The target was the N-terminal domain of a Streptomyces bifunctional DNA primase/polymerase: MSSTPNVTRVTPDGAAWLASAGTYPPYTSAPAALPCGTVFDVVSAPVVFGRRMLDRLWEEGPGSGPVAMSRGRMLLFCAPGTAHRLPSLLAWEEWGSHRAAAVPPLLCHGTGDAVTVPSPDGGDTCGGPRWVVAPDARRPWLPGPEVLLWAAVRAARTAVRISIFPPADEDAKVYDVSRRR

The starting design was a 65-residue minibinder with three helices: NMSIDEQIEDVHAQMRAIYQKYRKKNQGLIIPEQLHKYFSKADKKEFLRLQKEFTRLLKEKRAQQ

Predicted starting complex, target first:
Amino acid sequence: MSSTPNVTRVTPDGAAWLASAGTYPPYTSAPAALPCGTVFDVVSAPVVFGRRMLDRLWEEGPGSGPVAMSRGRMLLFCAPGTAHRLPSLLAWEEWGSHRAAAVPPLLCHGTGDAVTVPSPDGGDTCGGPRWVVAPDARRPWLPGPEVLLWAAVRAARTAVRISIFPPADEDAKVYDVSRRR
Amino acid sequence: NMSIDEQIEDVHAQMRAIYQKYRKKNQGLIIPEQLHKYFSKADKKEFLRLQKEFTRLLKEKRAQQ
């Protein structure tokens, strides 16, 4: 069994994708502030809710785009335009559902915003930004607002079910046979 | 003729089949969002196709509401 690849390191293709959003300074060895709105938008969630969204995306949905973590928040990279659309979609879900308050505030970053992305070598976990799902393609697939809405709604449903029982093994085990589908 | 919900479930089932191949191959030791790093070139291409189809179907479902 060969050594595990460094899945948090940004590949040259991934770095090129990020650089296409903005390039000052060059993205080589340190975190960088990159503009949103053209190449990608970013949806920021509290880290626990963001983890549940990511779990739903991969276990029941279409997977995710790139994902970073910083200052207790999970940064979900998404299609340009998502930051404009997602808040109104969430508002419609809230209006039509008794459980609307279960989605915590999501911060939607689009045109006019910038986000700090982790360094290409993956960053660190000591409070600095780090990659959870590092980009590895020149044109990665990016979820749109419909996919992130879908994930947020499902993450909110999972939180309600879990809250009436002791914490499930889910937080202690990433992949065990009891979670097979 | 399949409903939109059935089409979404079918696309997801195909994605899960790719996904579970690599989960079983790695004995469940790698977390889901990192499994795509291990996909063959052919499986990466097919997974991308399915991601786009899932998105298209979600858009179609919303347009019907």

The site ran from a target helix carrying Arg51, Leu54 and Trp58 into a loop at Gly61 and Pro62. It also took in the stretch from Val132 to Trp141, a helix bearing Glu146, Val147 and Trp150, and outlying residues such as Val7 and Leu89. All structures and binding outcomes described here were predicted by a model, and none was measured. Each candidate was built on, and compared with, the best design so far, called the reference.

Mutating binder phenylalanine 47 to leucine gave a far poorer predicted binder than the start. Phe47, in helix 3, had rested against target Trp58, and with leucine the model could not place the binder reliably. Contact between the two aromatic rings probably supplied something that the smaller aliphatic side chain could not.

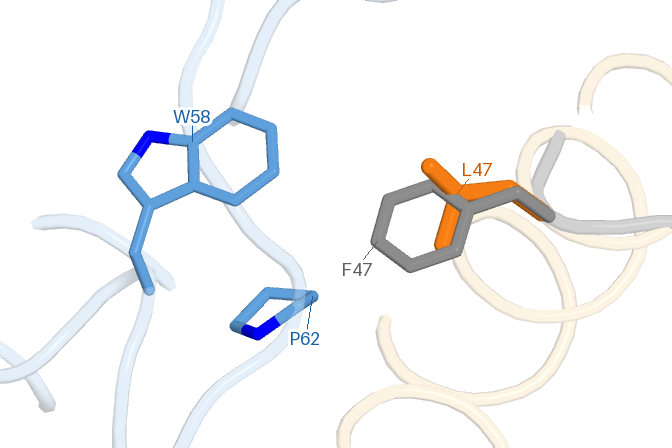
Phenylalanine 47 to leucine, overlaid on the reference pose, with the old side chain gray, the new one orange and target Trp58 and Pro62 blue. The close-ups each come from a single predicted structure, whose polar contacts are dashed; a bond that most other predictions lack is treated as absent in the text.

Arginine 16 to asparagine, together with leucine 29 to phenylalanine, ranked far worse. Binder Arg16 had only grazed target Glu59, and Leu29, in a loop, had no lasting contact. The candidate had no dependable pose, which those sparse contacts did not explain. Asparagine's low helix propensity may have weakened helix 1, but neither mutation was tested alone.

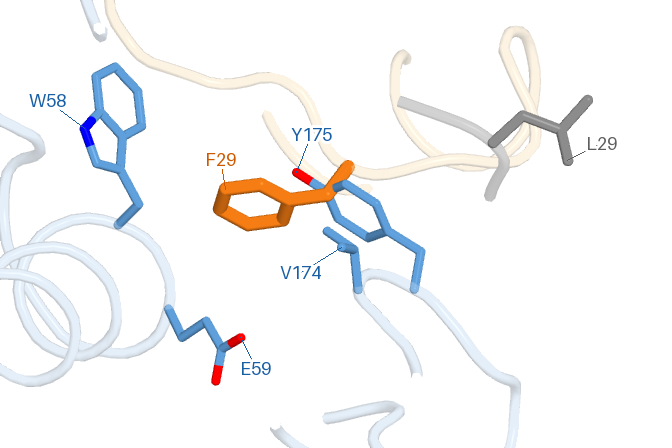
Leucine 29 to phenylalanine, overlaid on the reference pose, with target Trp58, Glu59, Val174 and Tyr175.

With arginine 23 to lysine and proline 32 to alanine, computed binding went down sharply. Binder Arg23 had made no stable contact, while Pro32 in helix 2 had brushed target Trp58 and Glu59. The binder's placement became uncertain. Proline's rigidity might have helped to position helix 2, although the paired mutations left the cause open.

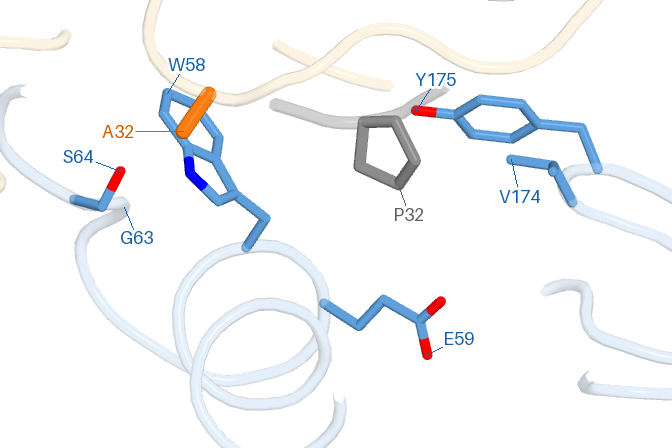
Proline 32 to alanine, superimposed on the reference pose, with target residues including Trp58 and Glu59.

Lysine 59 to isoleucine came out far ahead in the prediction and became the reference. In helix 3, both side chains lay against target Glu146, and elsewhere binder Arg62 lost its contact with target Leu89. Lysine had formed no salt bridge with the glutamate, so removing its charge sacrificed no ion pair. The contacts did not account for so large a gain.

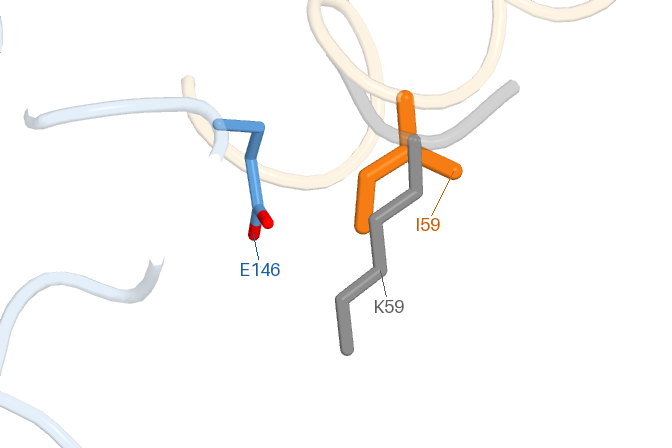
Lysine 59 to isoleucine beside target Glu146.

Histidine 12 to glutamine with glutamate 33 to alanine ranked about the same, and the reference stood. Binder Gln12 kept a hydrogen bond to the backbone of target Glu60 but lost histidine's bond to Glu59 and its packing on Glu60 and Gly61. Binder Ala33 still touched target Leu54 and Trp58, while giving up Val133 and the salt bridge to Arg51. Relief of repulsion from target Asp55 may have offset these losses, as may new contacts made by binder Met15, Phe47 and Arg62.

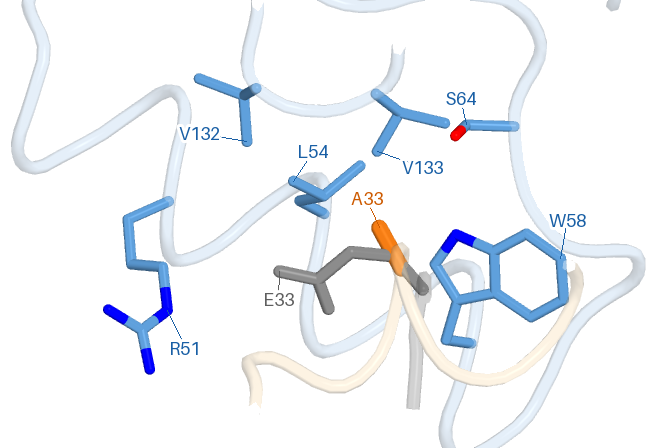
Glutamate 33 to alanine among target Arg51, Leu54, Trp58 and Val133.

Tyrosine 38 to phenylalanine left computed binding essentially unchanged and was not kept. Binder Tyr38 had leaned on Thr4, Pro5 and Val7 near the target's N terminus, whereas phenylalanine, lacking the hydroxyl, held no persistent contact. That edge of the interface appeared to contribute little.

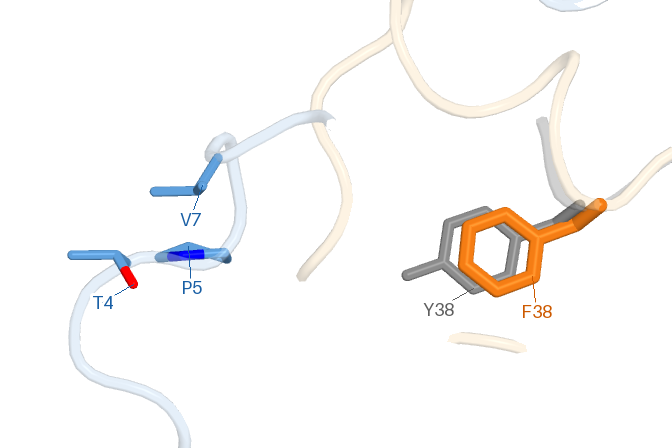
Tyrosine 38 to phenylalanine with target Thr4, Pro5 and Val7.

The candidate combining isoleucine 31 to proline and lysine 52 to glutamate ranked better, and both mutations joined Ile59 in the reference. Binder position 31 had no regular target contact before or after, and position 52 only skimmed target Trp141 in either form, so the contacts offered no explanation. Proline may have stiffened the loop before helix 2, or glutamate may have improved the charge balance of lysine-rich helix 3.

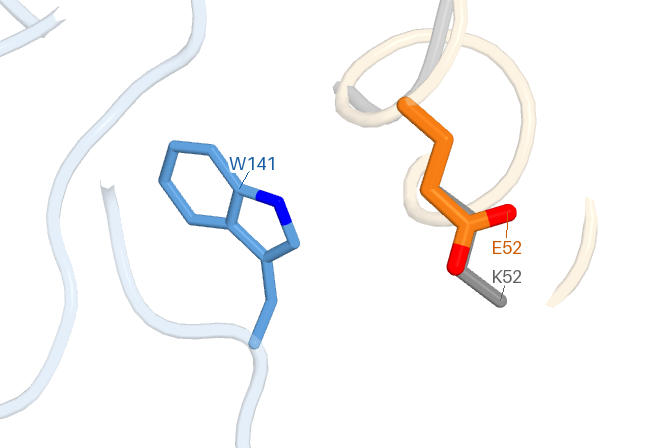
Lysine 52 to glutamate near target Trp141.

Phenylalanine 47 to valine plus isoleucine 59 to histidine was predicted to destabilize the complex. Binder His59 gained a hydrogen bond to target Glu146, but Val47 no longer reached target Trp58. Binder Tyr19 also lost its bond to the Trp58 backbone, and Lys37 its polar links to target Ala134 and Asp136. Given the earlier leucine result, the missing ring at position 47 was the likelier cause, though histidine could have contributed.

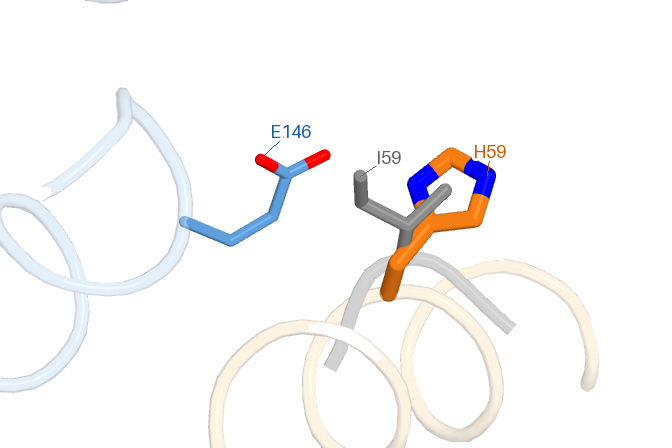
Isoleucine 59 to histidine beside target Glu146.

Proline 32 to phenylalanine and arginine 62 to tyrosine together came out behind in the prediction. Binder Phe32 picked up contact with target Glu59. Tyr62 retained contact with target Leu149 and added Glu146, but could not replace arginine's salt bridge to Glu93. The extra packing apparently did not make up for losing the ion pair, the proline's rigidity, or both.

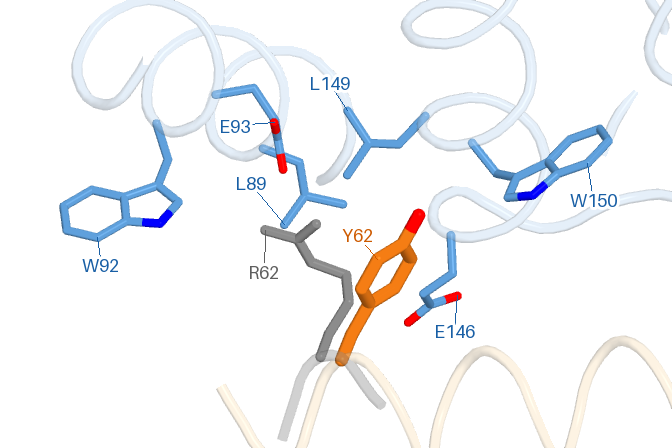
Arginine 62 to tyrosine with target residues including Leu89, Glu93, Glu146 and Leu149.

Lysine 37 to serine with phenylalanine 54 to arginine made a much poorer predicted binder. Binder Lys37 had touched target Val7, bonded to the Ala134 backbone and paired with Asp136, while Phe54 had covered target Gly61, Pro62 and Trp150. No trustworthy pose emerged for the candidate. Serine was presumably too short to make lysine's links, and arginine brought charge to a largely nonpolar patch; either could have been enough.

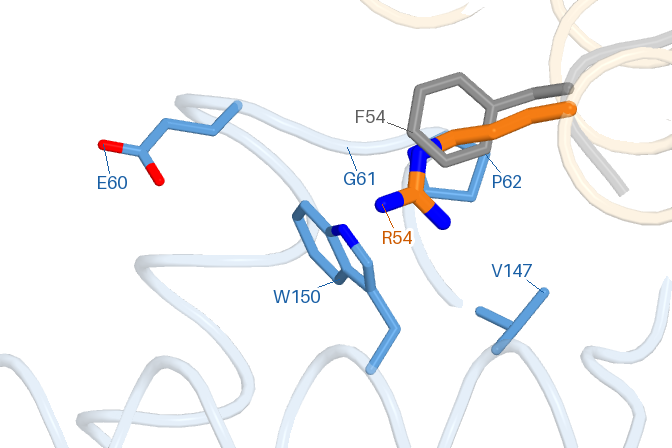
Phenylalanine 54 to arginine, overlaid on the reference pose, with target Gly61, Pro62, Val147 and Trp150.

Computed binding went down with histidine 12 to alanine and leucine 58 to methionine. Binder Ala12 lost histidine's backbone hydrogen bond and scarcely reached target Glu60. Binder Leu58 had fitted against target Glu146, Val147 and Trp150, of which methionine kept only Trp150, and several other contacts shifted. Branched leucine may have filled that surface better, but both mutations thinned the interface and their effects could not be separated.

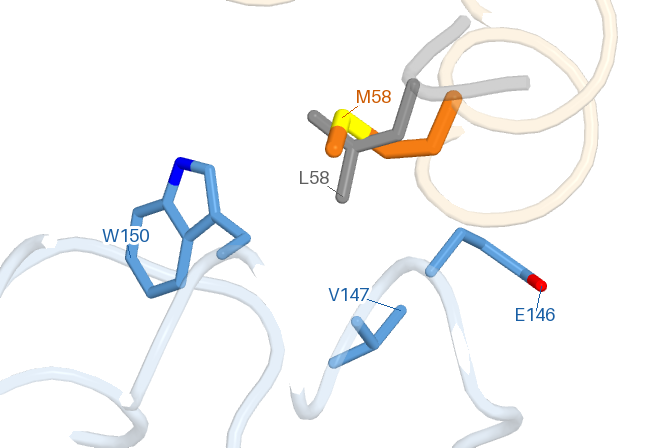
Leucine 58 to methionine with target Glu146, Val147 and Trp150.

Glutamine 51 to phenylalanine ranked far worse. Binder Gln51 had sat against target Pro62 and Trp141 while hydrogen bonding to the Pro62 backbone, and without it the model settled on no clear arrangement. A phenyl ring could not donate that bond and may also have been too bulky for the space.

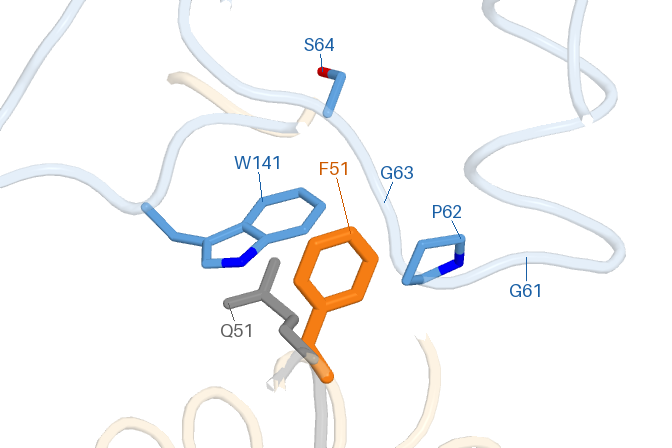
Glutamine 51 to phenylalanine, superimposed on the reference pose, with target Gly61 through Ser64 and Trp141.

Tyrosine 19 to lysine, paired with asparagine 26 to tyrosine, was predicted to stabilize the complex, and both entered the reference. Binder Lys19 preserved the hydrogen bond to the backbone of target Trp58 but lost tyrosine's packing against that residue. Position 26 had no consistent target contact in either form. The contacts did not explain the gain, which may have arisen within helix 1 and could be assigned to neither mutation alone.

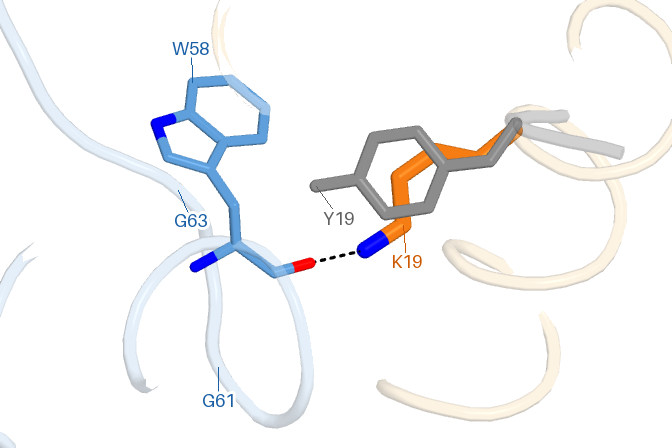
Tyrosine 19 to lysine with target Trp58, Gly61 and Gly63.

Glutamate 33 to glycine gave a poorer predicted binder. The binder lost its salt bridge to target Arg51 and its packing on Leu54, leaving only faint contact with Trp58 and Val133. Alanine had been tolerated here alongside Gln12, so the salt bridge alone seemed an unlikely explanation. More plausibly, glycine removed the packing that even a methyl group provided and loosened helix 2.

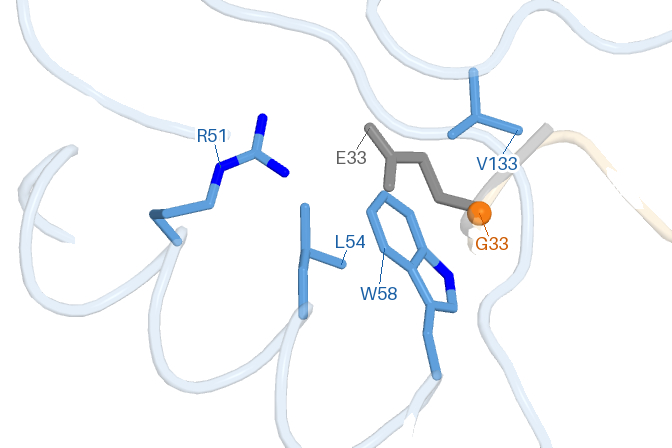
Glutamate 33 to glycine among target Arg51, Leu54, Trp58 and Val133.

Leucine 48 to tyrosine came out level in the prediction and was not carried forward. Both side chains rested on target Trp141, and binder Glu52 gained packing and a hydrogen bond with the same tryptophan. The position seemed to accept either an aliphatic or an aromatic group, with no evident benefit from the added contacts.

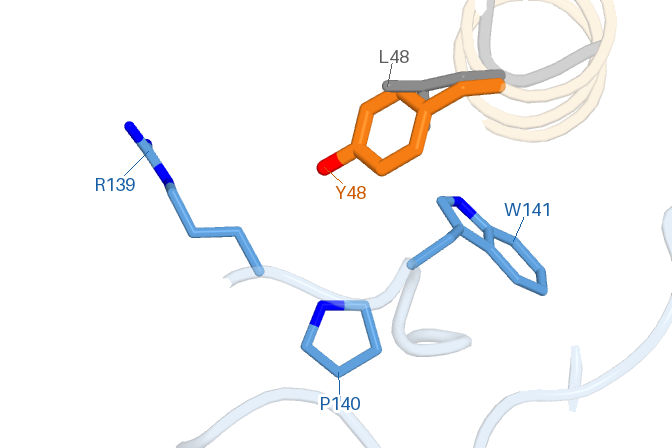
Leucine 48 to tyrosine with target Arg139, Pro140 and Trp141.

Lysine 19 to threonine made little difference to the ranking, so lysine stayed. Binder Thr19 lost the hydrogen bond to the backbone of target Trp58 and made no lasting contact in its place. Neither that bond nor the positive charge appeared essential.

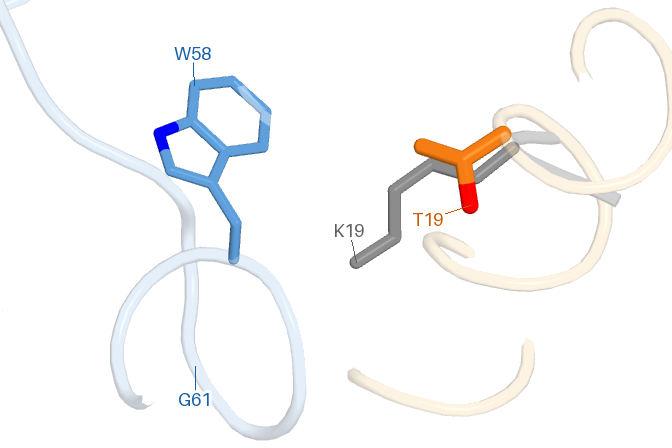
Lysine 19 to threonine with target Trp58 and Gly61.

With isoleucine 59 to arginine, computed binding held steady, and the reference kept isoleucine. Binder Arg59 lay against target Glu146 and added a salt bridge to it. Because arginine matched isoleucine, positive charge alone was unlikely to explain lysine's much lower rank, although the surrounding design had changed since that comparison.

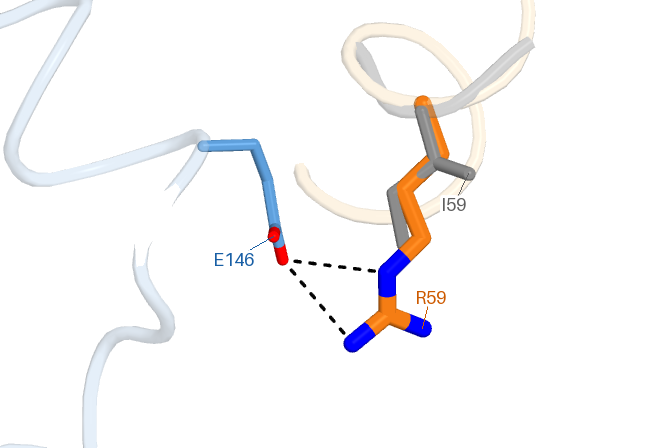
Isoleucine 59 to arginine beside target Glu146.

The best design overall ranked far better than the start and carried tyrosine 19 to lysine, asparagine 26 to tyrosine, isoleucine 31 to proline, lysine 52 to glutamate and lysine 59 to isoleucine. Its modelled interface was confident, and its sequence was: NMSIDEQIEDVHAQMRAIKQKYRKKYQGLIPPEQLHKYFSKADKKEFLRLQEEFTRLLIEKRAQQ

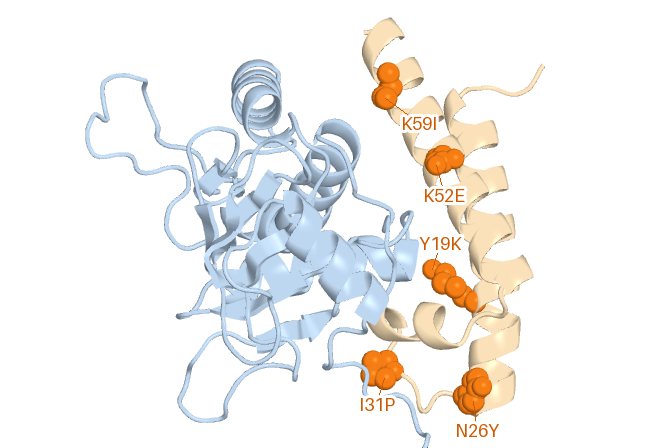
The whole final complex, with the target pale blue, the binder pale orange and the side chains that differ from the start as orange spheres.

Against this target, the predictions favored a binder anchored through helix 3. The clearest preferences were an aromatic ring at binder position 47 against target Trp58, and a hydrogen-bonding glutamine at 51 for the backbone of target Pro62. Beside target Glu146, they favored isoleucine over lysine at 59, with arginine ranking level with isoleucine. Position 33 did best with a side chain able to touch target Leu54 and Trp58.

Paired mutations gave weaker support for nonpolar binder Phe54 and Leu58 around target Trp150, for positive Lys37 and Arg62 opposite target Asp136 and Glu93, and for a hydrogen bond donor at 12 and proline at 32. Binder Pro31 with Glu52, and Lys19 with Tyr26, were favored as pairs, while positions 19, 38 and 48 tolerated the substitutions tried. The predictions argued against smaller aliphatic residues at 47, a phenyl ring at 51 and glycine at 33, and they did not reliably reward a design for simply adding contacts.